Engineer: How does a nanobody grip a site where greasy side chains lie among long, positively charged arginines and lysines? The target is 50S ribosomal protein L29 from Aquificaceae.

Target sequence: MIDKSELGEEVLREIAGVGGSYGVKIELCLQELERLRRAIAYLRSRILRSRKFPAFSIRLCVRLRKRFYQVRERAREQRRYLIIYREALGLVKHTEVFEIYNIESYDPV

Starting nanobody: QLQLVESGGGLVQAGGSMRLSCAASRNVDFPFLGWHRQAPGKQRELVAKIITSSTNYADSVKGRFTISRDNTKNTVYLQMNSLKVEDTAVYYCAAVLSDDEPFYWGQGTQVTVSS

Predicted complex (target, then binder):
Amino acid sequence: MIDKSELGEEVLREIAGVGGSYGVKIELCLQELERLRRAIAYLRSRILRSRKFPAFSIRLCVRLRKRFYQVRERAREQRRYLIIYREALGLVKHTEVFEIYNIESYDPV
Amino acid sequence: QLQLVESGGGLVQAGGSMRLSCAASRNVDFPFLGWHRQAPGKQRELVAKIITSSTNYADSVKGRFTISRDNTKNTVYLQMNSLKVEDTAVYYCAAVLSDDEPFYWGQGTQVTVSS
């Protein structure tokens, strides 16, 4: 019989220390979202100030917005895998995962 | 293929108002749309643009024209108030759907302002 208190502590350490493969992948996605958000904001500012309809800047902005949504979905995918992994180890409460990895707060506006 | 259809043009007296519409043929995220106009014998000029929720205007129309968007109808509007004879032109909308497609242009709608 596995002692649930010992398994829980060991699993929590694994998740905190591992955030391992999944946590690292989520964090990398969030870092990319922030870089994309800044780049998009910069391009929007330039497009708004232009006296013309700057085709290259607009197309690049559209491309970066597409990449933003793709990376956000990848972050959600990795968060889903983290939750599945935690449940396979007997953890059923995931409130902190969503608080730490609040992917939904990222918007390319 | 995406199509843009302008509507709402016509004849109006100076000082009057008119609203132009630009409807897209399918539901797309249009963060970037511009209204242009071309008067007889002149180059086409950008009049107003909208990028998500931010707007910008040519100096000649600031305070008189307002661009707005209704995402539920895939439509962008140009409200034109205090119209002047020099606003007489064909008005075109242009939009970008994707980074790998050309800009989409409407066929234009005539606005004629009489004194």

Analyst: It has to cover the hydrocarbon while leaving the charges paired or in water. Every structure and outcome here is a computed prediction, not a laboratory measurement. Numbering runs sequentially along each chain and follows no antibody scheme.

Engineer: Is T52->D, in the binder's CDR2, an upgrade over the starting design?

Analyst: Yes, it's a predicted upgrade, and it carries forward. Threonine hydrogen-bonds to target R44, whereas aspartate forms salt bridges with both R44 and R65. Binder D29 loses its own bridge to R65, but engaging both arginines from one position plausibly outweighs that.

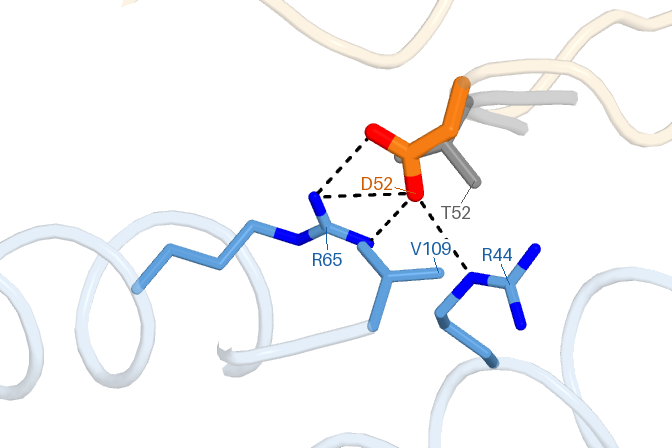
T52->D beside target R44, R65 and V109, with the old side chain gray, the new one orange and target residues blue. In every panel, a dashed line is a polar contact in that particular model; the text follows the consensus of the predictions, so the two can differ.

Engineer: Would A94->G, in CDR3, be a step backward for this binder?

Analyst: No, the prediction is more like standing still, so A94 stays. Either residue only grazes target F53, which suggests the methyl group contributes little.

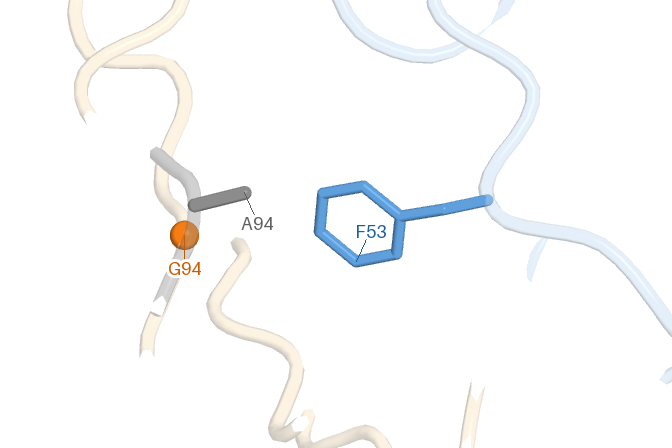
A94->G beside target F53.

Engineer: Should I expect F32->H in CDR1, together with I51->T in CDR2, to leave binding intact or change it?

Analyst: Expect a change, much for the worse, so neither is kept. Binder F32 lies against target I58, C61, V62 and R65, and binder I51 against R44, I47 and L48. The variant has no reliable modelled placement. Polar side chains probably suit this largely greasy surface poorly, though this step cannot divide the blame.

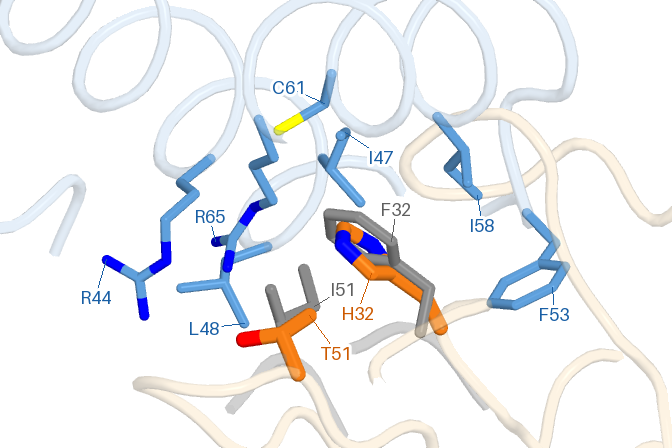
F32->H and I51->T laid onto the earlier pose, with target R44, I47, L48, I58, C61 and R65.

Engineer: How does binding shift, if at all, with D99->G in CDR3?

Analyst: It doesn't appreciably shift in the prediction, and D99 stays. Salt bridges to target R63 and K66 disappear, but glycine hydrogen-bonds through the backbone to R59 and R63, and binder D100 takes up a bridge to R63. Packing also rearranges around target V62, so neighbours may be compensating.

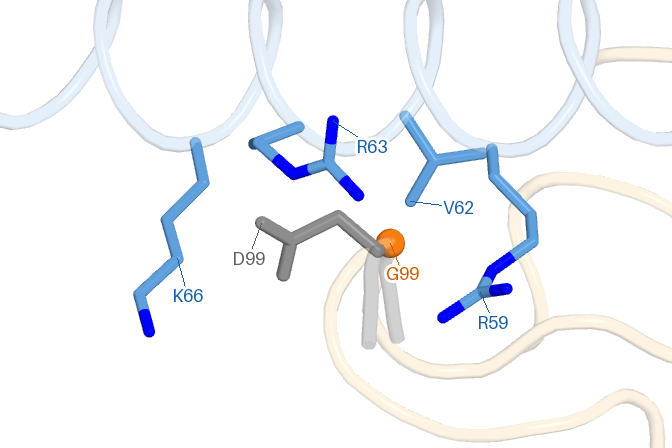
D99->G beside target R59, V62, R63 and K66.

Engineer: Does binding get worse or better with D52->W?

Analyst: Most likely neither, by the prediction, so D52 remains. Tryptophan gives up both salt bridges and instead rests against target R44, C61 and R65. An aromatic face can sit well on arginine, which may repay the lost charge pairing.

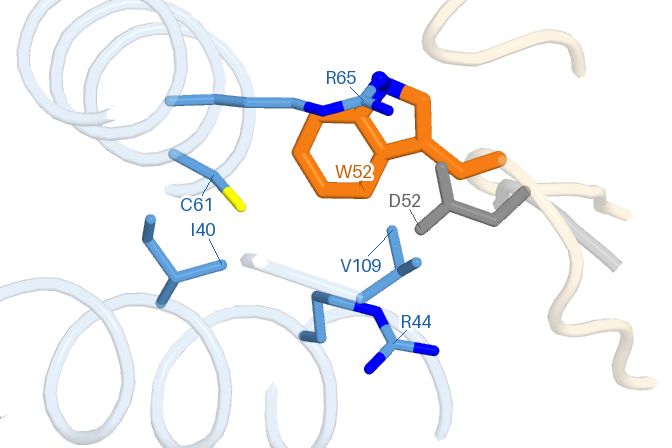
D52->W beside target I40, R44, C61, R65 and V109.

Engineer: Does L33->V, in CDR1, give the target a stronger partner than the best design so far?

Analyst: Yes, a stronger predicted partner, and V33 is kept. Both side chains merely brush target F53. Elsewhere, binder D52 gains packing with target R44 and binder D99 with V62, while binder S54 loses its hydrogen bond to R44. The benefit may be indirect, since this position's own contacts don't explain it.

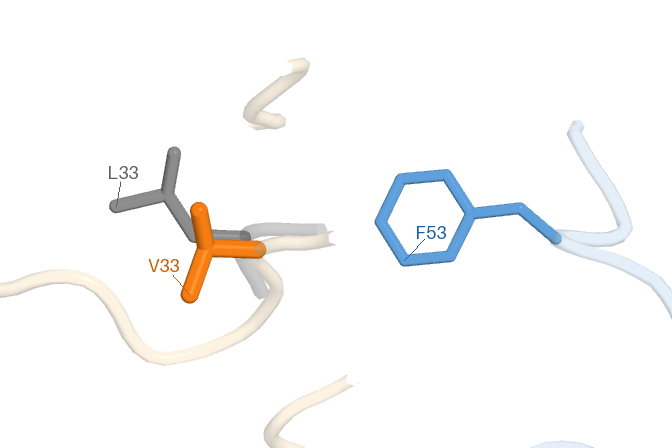
L33->V beside target F53.

Engineer: Is I51->Q an upgrade over the best design so far?

Analyst: No, it's a large predicted downgrade, and it is dropped. Isoleucine nestles against target R44, I47 and L48, while glutamine leaves the binding arrangement uncertain. Its amide probably pays to shed water without finding good partners there.

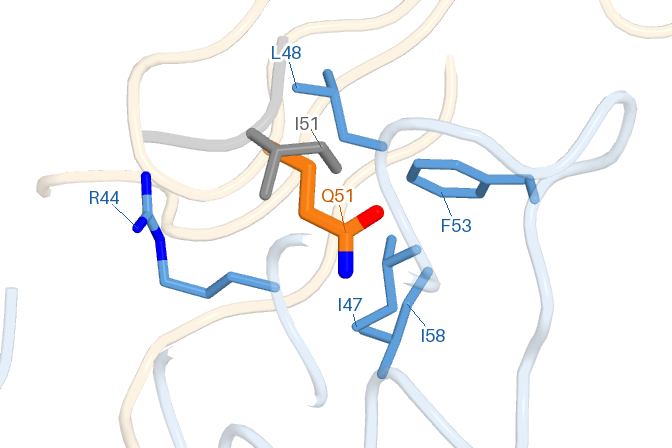
I51->Q laid onto the earlier pose, with target R44, I47, L48, F53 and I58.

Engineer: Would N56->Q, in CDR2, be a step backward?

Analyst: No, modelled binding stands about still, and N56 stays. The longer amide keeps the hydrogen bond to the backbone of target L48. It stops packing against that leucine, and binder K49 loses its bond to the same backbone, at no evident cost.

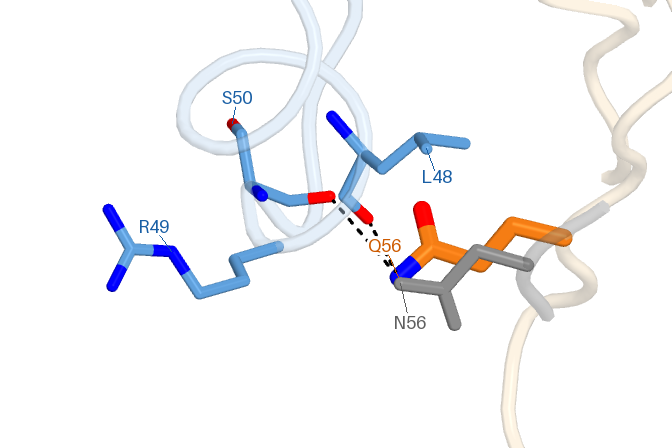
N56->Q beside target L48, R49 and S50.

Engineer: Should I expect D52->G to leave binding intact, or change it?

Analyst: Expect it to change greatly for the worse, so D52 is retained. Aspartate bridges target R44 and R65 and touches V109, whereas glycine hardly reaches R44. A new backbone hydrogen bond from binder I51 to R44 apparently cannot make up for the missing side chain.

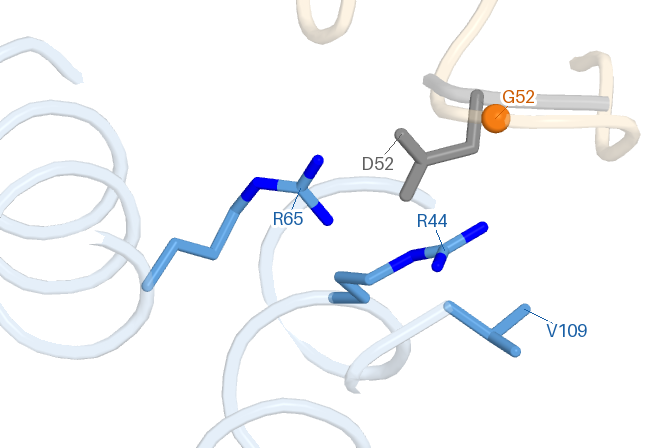
D52->G beside target R44, R65 and V109.

Engineer: How does binding shift, if at all, with D52->V?

Analyst: Predicted binding stays about level, and the design keeps D52. Valine trades the salt bridges for packing against target R44 and R65. As with tryptophan, contact with the arginines seems able to substitute for charge.

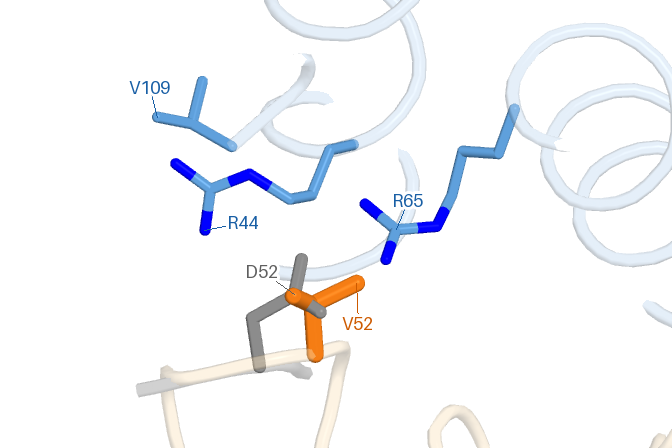
D52->V beside target R44, R65 and V109.

Engineer: Does binding get worse or better with K49->L, in CDR2?

Analyst: Much worse, the prediction says, so K49 stays. The lysine hydrogen-bonds to the backbone of target I47, L48, S50 and K52, where a helix gives way to a loop, and leans on L48 and F53. Leucine's side chain cannot donate those bonds, a likely reason no dependable complex emerges.

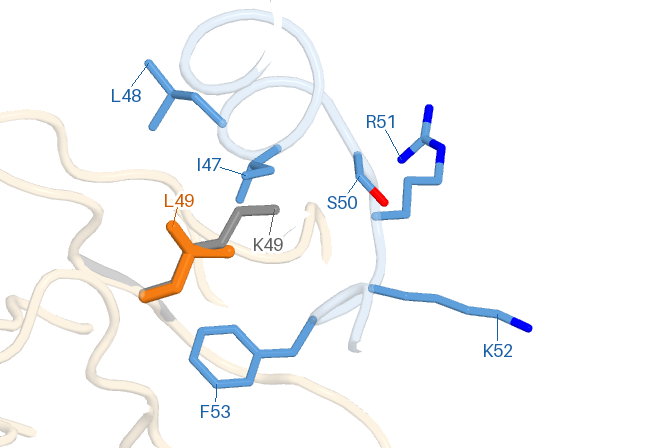
K49->L laid onto the earlier pose, with target I47, L48, S50, K52 and F53.

Engineer: Does K49->N give the target a stronger partner?

Analyst: No, a far weaker predicted one, also discarded. Again the binder has no trustworthy placement. Asparagine can donate hydrogen bonds, but it is short and neutral. I infer that the target's backbone carbonyls call for lysine's reach, its charge, or both.

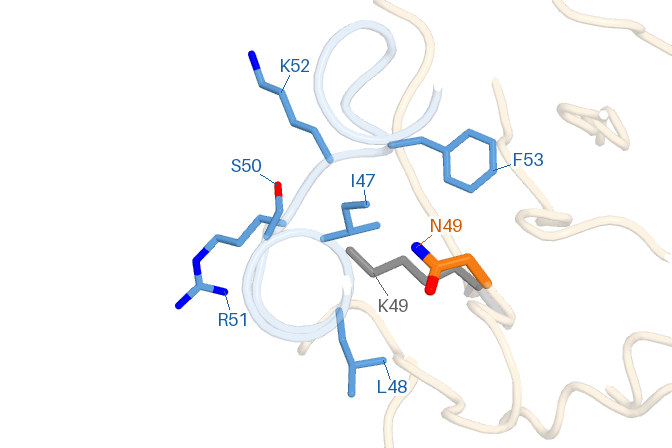
K49->N laid onto the earlier pose, with target I47, L48, S50, K52 and F53.

Engineer: Is D52->Y together with D99->E an upgrade?

Analyst: No, it's a steep predicted downgrade, and both are dropped. Beforehand, binder D52 pairs with target R44 and R65, and binder D99 with R63 and K66. Afterwards, the complex is too uncertain to read. Tyrosine removes a charge and glutamate extends one, but this step isolates neither replacement.

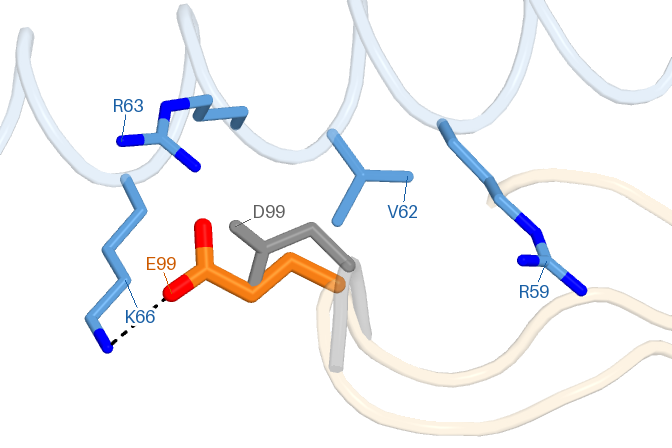
D99->E beside target R59, V62, R63 and K66.

Engineer: Would I51->V be a step backward?

Analyst: No, a predicted step forward, and V51 joins the design. Valine still meets target R44 and L48, though in this comparison it loses I47. Binder F32 gains target F53, while binder D99 loses V62. A smaller side chain that remains hydrophobic may let its neighbours settle better.

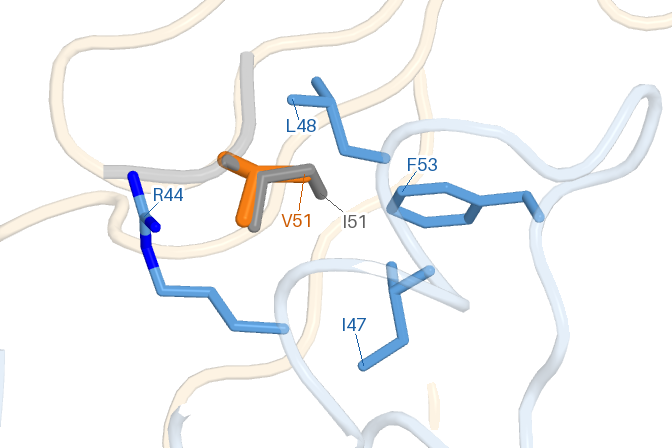
I51->V beside target R44, I47, L48 and F53.

Engineer: Should I expect S54->A, in CDR2, to leave binding intact or change it?

Analyst: Expect it to stay intact, and S54 remains. Both residues sit against target L48, and binder D99 regains contact with target V62. The serine hydroxyl appears dispensable.

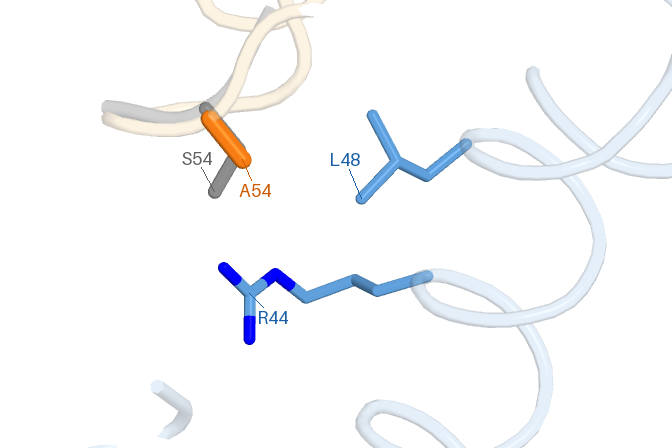
S54->A beside target R44 and L48.

Engineer: How does binding shift, if at all, with L97->R and D99->L together in CDR3?

Analyst: It shifts upward in the prediction, and both carry forward. Binder position 97 only skims target V62 either way. D99 by now scarcely reaches target K66, whereas leucine lies against R65, K66 and Y69, and binder F32 loses V62. Leucine plausibly suits the aromatic ring and the hydrocarbon stems of those basic residues, but neither replacement can take the credit alone.

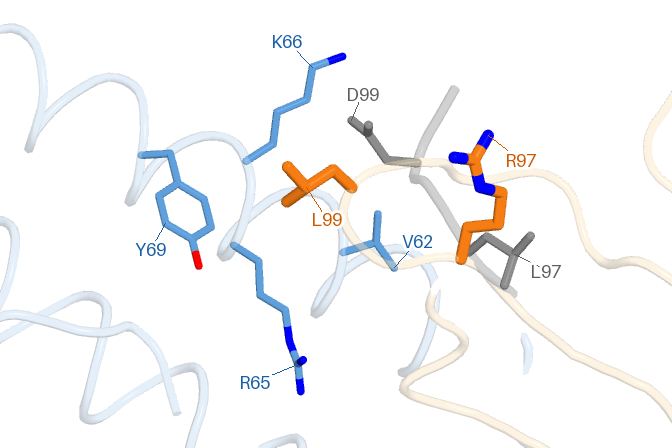
L97->R and D99->L with the old binder laid onto the new pose, beside target V62, R65, K66 and Y69.

Engineer: Does D52->Y alone give the target a stronger partner than the best design so far?

Analyst: No, a much weaker predicted one, so D52 stays. Aspartate's contacts with target R44, R65 and V109 give way to an unresolved placement. Tyrosine could therefore account for the earlier paired loss, leaving D99->E unjudged. Size alone is a poor explanation, because tryptophan is tolerated in an earlier design, and the contacts don't explain the difference.

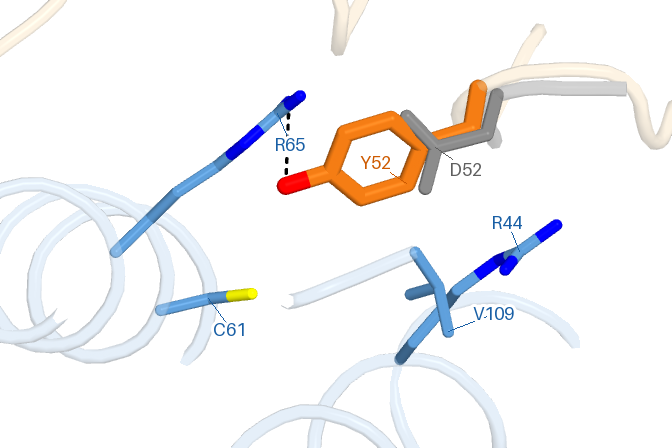
D52->Y beside target R44, C61, R65 and V109.

Engineer: Which design comes out best overall?

Analyst: The one carrying L33->V, I51->V, T52->D, L97->R and D99->L. Its interface is confidently modelled, and its predicted binding is far better than the starting design's.

Its sequence: QLQLVESGGGLVQAGGSMRLSCAASRNVDFPFVGWHRQAPGKQRELVAKIVDSSTNYADSVKGRFTISRDNTKNTVYLQMNSLKVEDTAVYYCAAVRSLDEPFYWGQGTQVTVSS

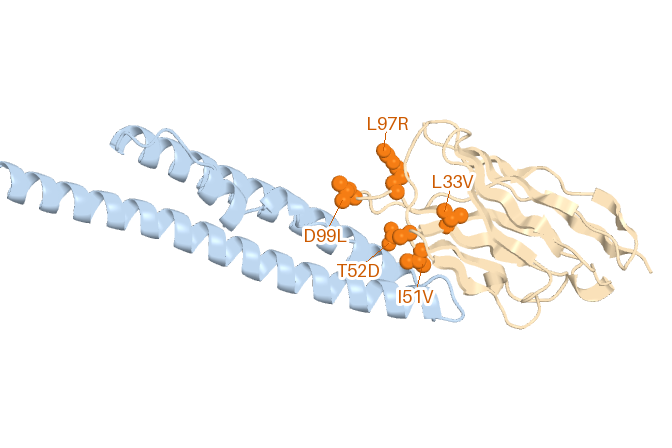
The whole final complex, with the target pale blue, the binder pale orange and side chains that differ from the start as orange spheres.

Engineer: What does this target want from a binder?

Analyst: The predictions favor lysine at binder position 49, bonding to the target backbone at the helix end, and a compact hydrophobe at 51, with valine ahead of isoleucine. At 52 they favor aspartate between target R44 and R65, although valine and tryptophan do about as well where tried. Binder F32 and F103 cover the greasy patch around target F53 and I58, though neither is tested alone. Valine is preferred at binder position 33, and R97 with L99 as a pair, the leucine reaching target Y69. Binder positions 54, 56 and 94 tolerate the modest replacements tried. The predictions argue against leucine or asparagine at 49, glutamine at 51, H32 combined with T51, and glycine or tyrosine at 52.